# Substitutions in a minibinder against the putative oxidoreductase YusZ

The surface covered on YusZ, a putative oxidoreductase from Nitrosopumilales, consists of an exposed β-strand flanked by helices with largely nonpolar faces. A 63-residue minibinder laid a strand of its own along it, with a helix and loops to either side. All structures and binding changes described here came from computer modelling, and none was measured.

Target sequence: MNNAGYGLFGCVEDVSIEDFKKQFETNFFGIIRLIQHVAPIMRNQGAGFIVNISSIAGRIGFPASPAYISSKFALEGLSESLRYELDPFGVKTIIIEPGVIKTSFFSSMKIVEPKQDSPYKDITAKVISGVKMMSEMGTEPSEVAKMVVKSIHDKVPLPRYIVGTDAAMFLEAKKMKTDLEFENYLKKELFSE

Starting binder: SYVRISAEQLRGLEDLQDDPDVPPSTIAIPLGKEDDDDEDIVPEEEFDEALIKIVLRQLARMV

Predicted structure:
Amino acid sequence: MNNAGYGLFGCVEDVSIEDFKKQFETNFFGIIRLIQHVAPIMRNQGAGFIVNISSIAGRIGFPASPAYISSKFALEGLSESLRYELDPFGVKTIIIEPGVIKTSFFSSMKIVEPKQDSPYKDITAKVISGVKMMSEMGTEPSEVAKMVVKSIHDKVPLPRYIVGTDAAMFLEAKKMKTDLEFENYLKKELFSE
Amino acid sequence: SYVRISAEQLRGLEDLQDDPDVPPSTIAIPLGKEDDDDEDIVPEEEFDEALIKIVLRQLARMV
């Protein structure tokens, strides 16, 4: 139960509340408990970094992964709040936002199979296939590690550091488009033929 | 660089990140103050290499 963070895939109607809670336990509540433990120490020292590895999934609501998405959105909000709280004490909070990380090295996703009569079979299958394809060509783990090192050495550390070409592309599009324009863009990128 | 970490702090970071109950997506990096004893400060290149290894291990724990 207290293993690594993981990506839970499945549409909202196909994912149990228990699996939603497990996703949040790993990707959110466990992080809060760690911060509650280390922050007093760092604050008393007047220095330190708390680096949270988020995802573009913390900024963009991709389909068929709402448990993972919402857990990363929660982490983004937590990190922003924490940054205001700890900055006066010299403790910097940094968010790292990778795109799809090359997973052939790290392990498989957890996938909740749609029910036999689920209306979400096609969208779920398409998203899973796309993520698997992107993970084979995704951001190297070393690129994420190098960005962590860079972030703590920057003279003025930024709140967020984006890693990966896919992440940069999607986040730039989200920044430059209205909500409806971005929805149409995302549909084309995810479901285009 | 202004990133200073003692050997004891680095060992503590490594021990914390090796704990399977600690979530892999958060890395808590303690730093020394500028007036700390220089004898105990880990050279920057050595710290950076250790941090890269830590991050790679944590990413391997993520799904």

Each round altered the template, meaning the best design up to that point.

## Round 1: Q9R/I27V

Binder Q9, in the first helix, grazed target Q45, while I27, in the strand, was hydrogen-bonded backbone to backbone with target V51. The variant scored below the template and was set aside.

R9 gained a hydrogen bond to target Q45, and V27 preserved the strand pairing, so the contacts do not explain the decline.

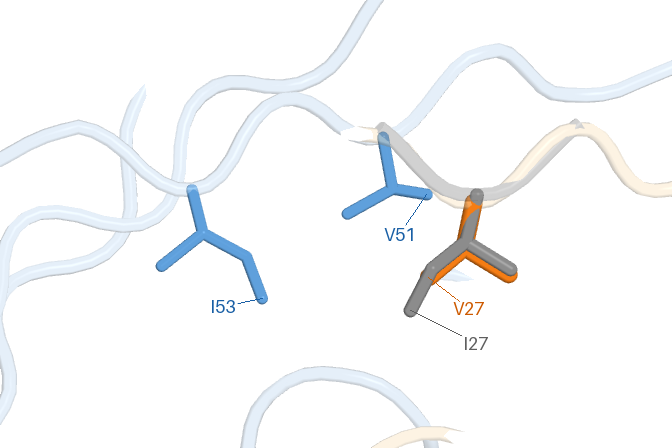
I27V beside target V51 and I53, with the old side chain gray, the new one orange and target residues blue. Dashes in these pictures mark polar contacts in a single prediction; some don't hold up in repeat predictions, and the text doesn't count them.

## Round 2: S25I/V55W

Binder S25, just before the strand, touched target I53 and paired with its backbone. V55, in the second helix, rested on target A145 and V148. This design was expected to be a far weaker binder than the template.

No binding arrangement could be modelled reliably. Both substitutions added bulk at existing contacts, so crowding at either site is plausible.

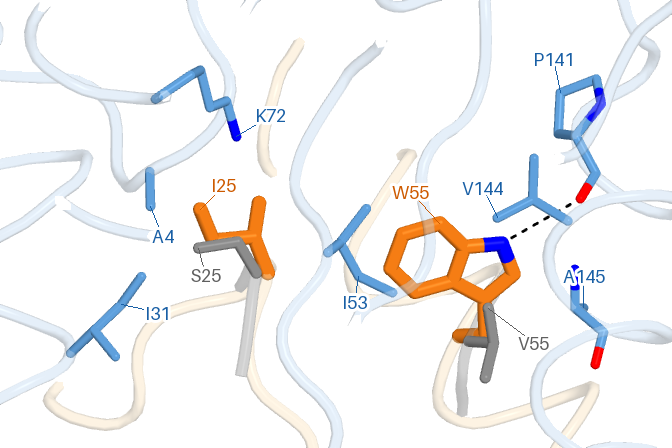
S25I/V55W with target I53, V144 and A145.

## Round 3: S1Y/K33W/M62L

Binder S1 brushed target H153, the loop residue K33 lay against target Q45, and M62, at the end of the second helix, met target I53. Together the substitutions scored far below the template.

Y1 only skimmed target I152 through K155, W33 found no lasting partner, and L62 hardly reached I53. Binder T26 and E44 gained interactions, but these may not have offset the loss of two long, flexible side chains.

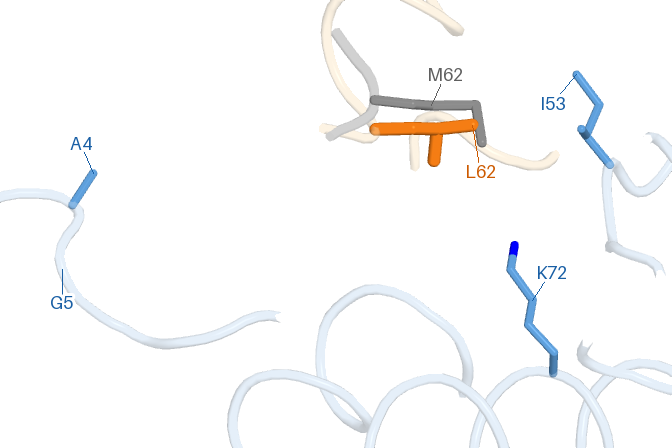
M62L near target G5 and I53.

## Round 4: S1N/A60N

Binder S1 had only its marginal contact with target H153, and A60, in the second helix, had no regular partner. The variant scored about level with the template, which was retained.

N1 made no persistent contact, and N60 grazed target N3 and S104. Both positions seemed peripheral enough to accept a small polar residue.

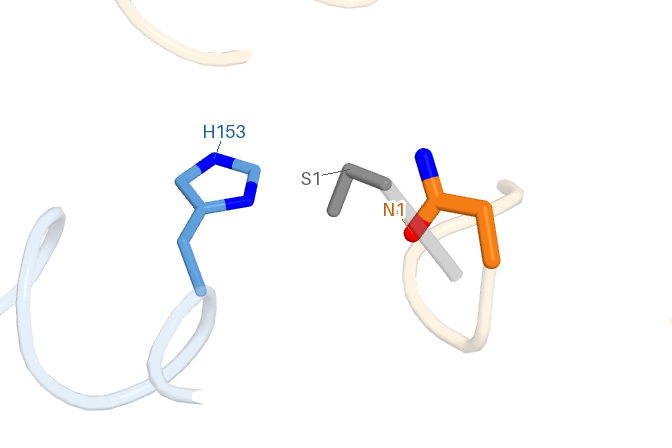
S1N near target H153.

## Round 5: L51W/A60F/R61H

All three sites lay in the binder's second helix. L51 nestled against target V148, V149 and I152, A60 stood clear of the target, and R61 touched target A4. A much weaker binder was expected from this combination.

The model could not place it with confidence. Tryptophan may have been too large for the hydrophobic seat of L51, although the other substitutions could also have contributed.

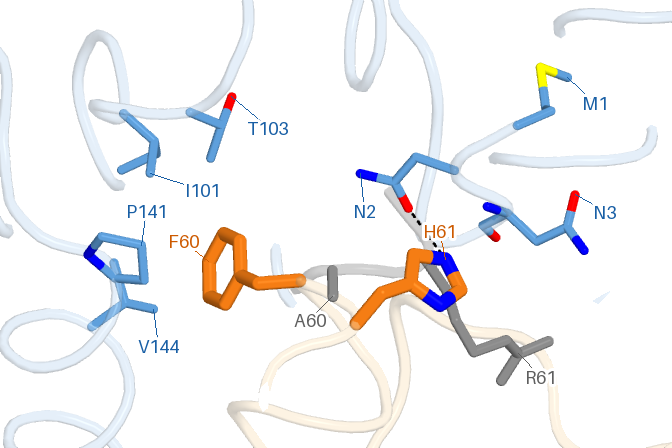
A60F/R61H with target N3, I101 and P141.

## Round 6: S25W/A28L

Binder S25 sat against target I53, and A28, in the strand, touched target V38. The pair scored below the template.

W25 kept the backbone bond and spread over target A4, G5, N27, I31 and I53, while L28 reached target L34, V38, M42 and I50. Binder T26 gained target I31, but binder L59 lost I53. The larger side chains may have disturbed the surrounding fit despite touching more of the target.

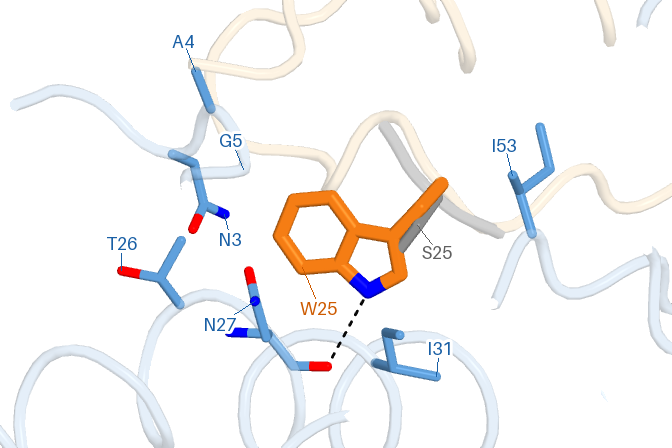
S25W among target A4, G5, N27, I31 and I53.

## Round 7: V3P/A28P

Binder V3, in the N-terminal loop, lay on target I152 and H153, and A28 contacted target V38. The variant scored above the template and replaced it.

P3 held on to H153, and P28 extended its reach to target L34, V38 and M42. Binder V63 also exchanged target Y6 for F105. Proline may have filled the hydrophobic patch more compactly than leucine while stiffening the backbone, but the two prolines were never tested separately.

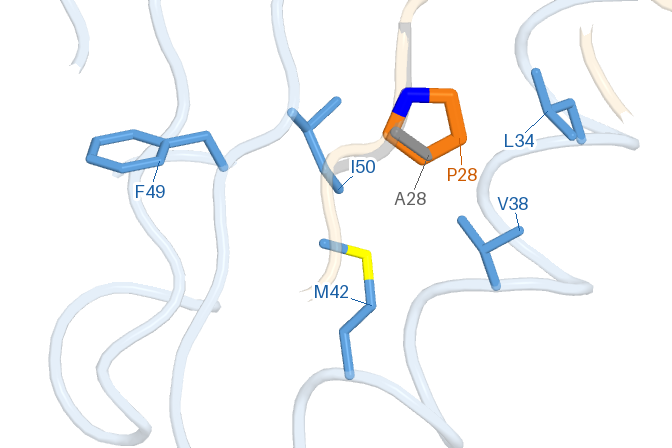
A28P against target L34, V38 and M42.

## Round 8: T26D/P28D/L59Q

In the binder's strand, T26 touched target L34 and hydrogen-bonded to target N52, while P28 covered target L34, V38 and M42. Helical L59 met target I53, P141 and V144. The result fell far below the new template.

No dependable model of the complex emerged. Charged and polar groups are costly to strip of water, which probably made them poor partners for these hydrophobic patches.

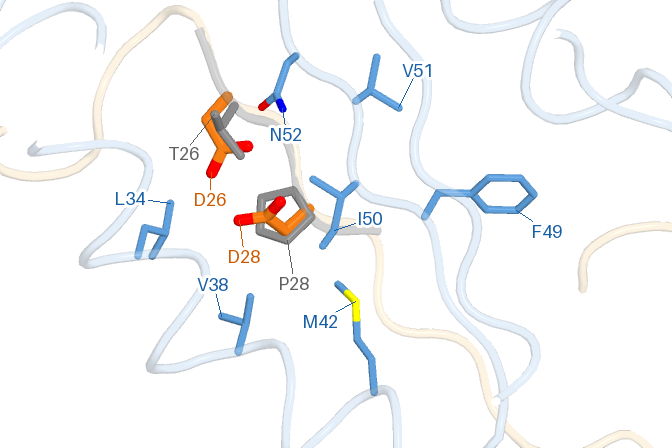
T26D/P28D with target L34, V38, M42 and N52.

## Round 9: P3D/P24N/S25H

The binder's loop residues P3, P24 and S25 rested on target H153, A4 and I53, respectively. The design was expected to be a considerably weaker binder than the template.

D3 and N24 both disengaged. H25 kept the bond to I53, touched target N27 and I31, and hydrogen-bonded to the N27 backbone. Binder M62 gained a backbone bond, but L16, P28 and L31 each lost a contact. Removing the prolines or enlarging position 25 may have unsettled the fit.

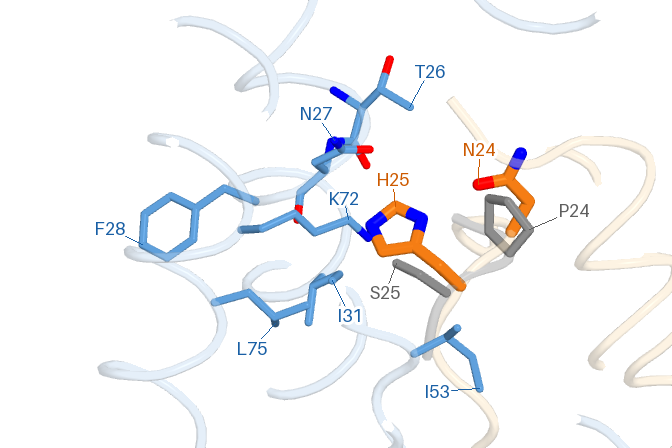
P24N/S25H near target N27, I31 and I53.

## Round 10: P3E/I29G/F47A

Binder P3 touched target H153. Strand residue I29 paired with the backbone of target F49 and leaned on F49 and I152, the latter also contacted by helical F47 of the binder. This variant scored far below the template.

G29 retained only the backbone bond, and E3 and A47 had no stable partners. Binder Y2 moved onto target F49 and I152, apparently a poor replacement for the dismantled hydrophobic cluster.

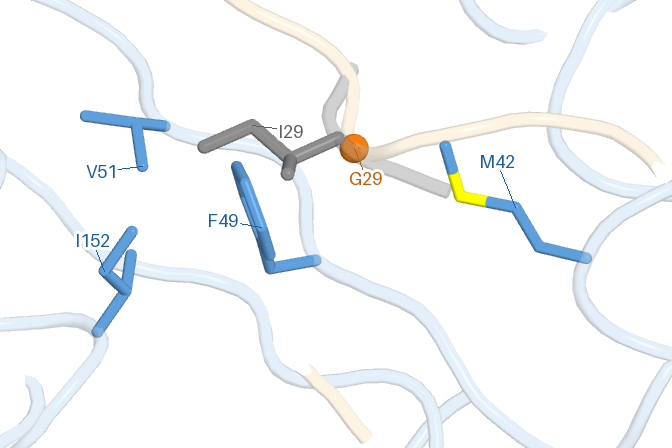
I29G with target F49 and I152.

## Round 11: S25A/I52E

Binder S25 touched and paired with target I53, and I52, in the second helix, lay over target A145 and V149. Predicted binding was essentially unchanged, and the template stayed.

A25 kept the backbone bond, suggesting that the serine hydroxyl was dispensable. E52 touched the same residues as isoleucine, perhaps through its methylene groups while its charge remained in water.

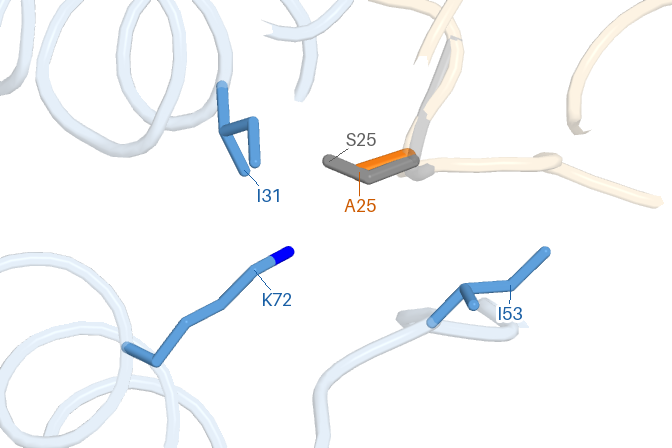
S25A near target I31 and I53.

## Round 12: V22G/F47L

The binder's loop residue V22 contacted target L34, and F47 contacted target I152. With both replaced, a much weaker binder was expected.

G22 lost its contact, and L47 barely reached I152. Binder P24, V55 and L59 found new partners, but binder L51 left target V148 and V149. Shrinking these side chains may have let the second helix shift.

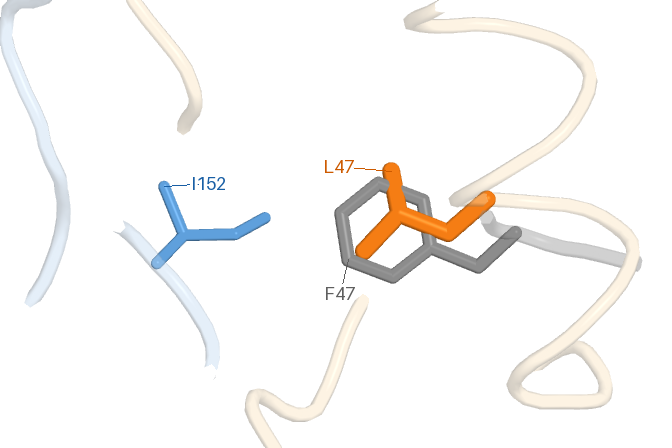
F47L beside target I152.

## Round 13: G32V/K33R/V63Q

In the loop after the binder's strand, G32 and K33 only grazed target A47 and Q45, respectively. Terminal V63 lay on target F105 and made a backbone hydrogen bond to target S108. The variant scored above the template and was carried forward.

R33 settled against target Q45 and G46, while V32 and Q63 reproduced the earlier contacts and binder I29 lost target I152. Arginine's long, polar side chain plausibly suited this rim, though its share of the gain was not isolated.

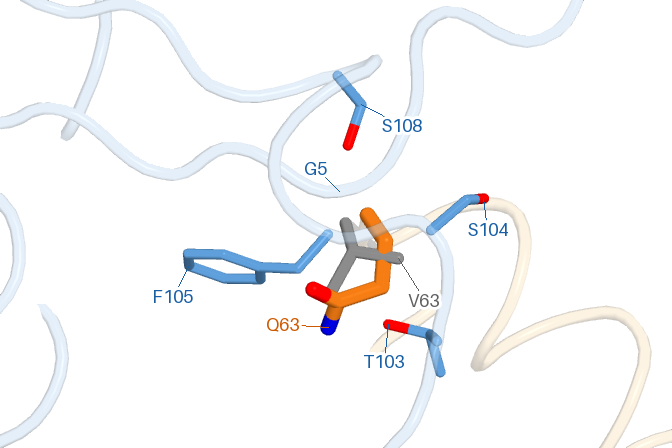
V63Q near target F105 and S108.

## Round 14: R11K/I52E

Binder R11, in the first helix, had no consistent target contact, and I52 covered target A145 and V149. The design scored on a par with the template and was not adopted.

K11 preserved the positive charge and stayed off the interface. E52 again kept both contacts, consistent with a partly exposed site.

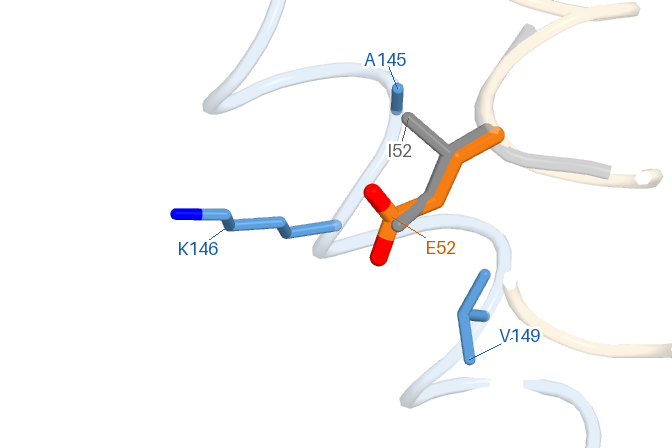
I52E with target A145, K146 and V149.

## Round 15: S25A/I52E

In this template, binder S25 held target I53 through its backbone alone, and I52 still met target A145 and V149. The pair was expected to be neither a stronger nor a weaker binder, so the template stood.

A25 and E52 maintained those interactions, and binder M62 added a backbone hydrogen bond to target S108 with no evident benefit. The tolerance seen in round 11 thus carried over.

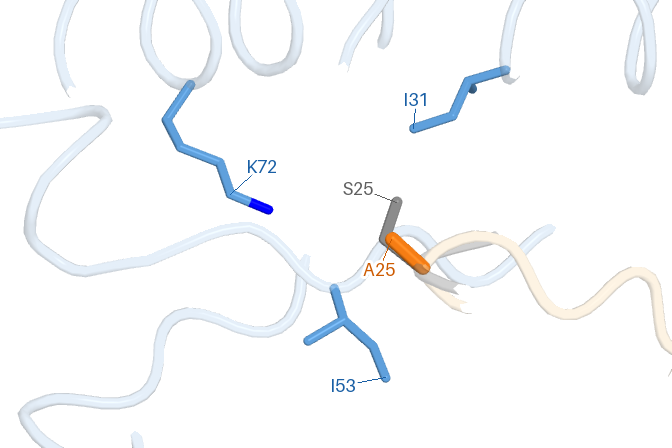
S25A with target I31, I53 and K72.

## The final design and what the target favors

The best design came from round 13 and carried V3P/A28P/G32V/K33R/V63Q. It was expected to be a stronger binder than the starting design, and its interface was modelled with confidence.

Final binder: SYPRISAEQLRGLEDLQDDPDVPPSTIPIPLVREDDDDEDIVPEEEFDEALIKIVLRQLARMQ

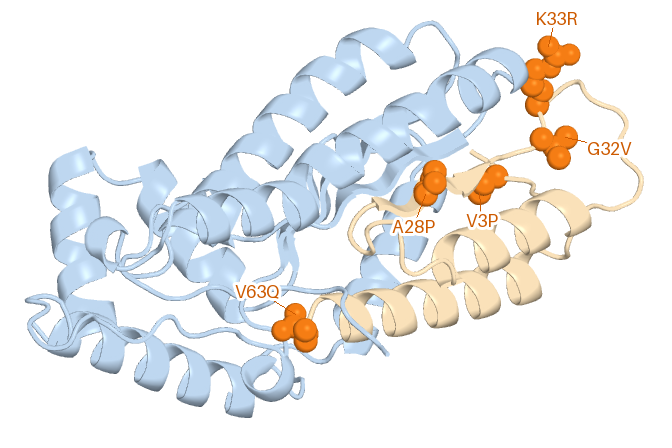
The final complex, with the target pale blue, the binder pale orange and side chains that differ from the start as orange spheres.

The predictions favored a binder whose backbone at positions 25, 27 and 29 paired with target I53, V51 and F49, with T26 hydrogen-bonded to target N52. Around that strand they favored nonpolar side chains of modest size: binder L16, V22 and P23 on target L34, P28 on V38 and M42, and I29 and L31 on F49. On the other flank, binder P3, F47, L51, V55 and L59 covered the target helix from P141 to H153, where binder D48 added a hydrogen bond.

Position 25 fared best when small, as serine or alanine. Polar residues suited the margins, with arginine at 33 and glutamine at 63 in the best design and glutamate tolerated at 52. Since substitutions always came in groups, the warnings are inferences: the predictions disfavored bulky replacements at 25, 51 and 55, acidic ones at 3, 26 and 28, and smaller side chains at 22, 29 and 47.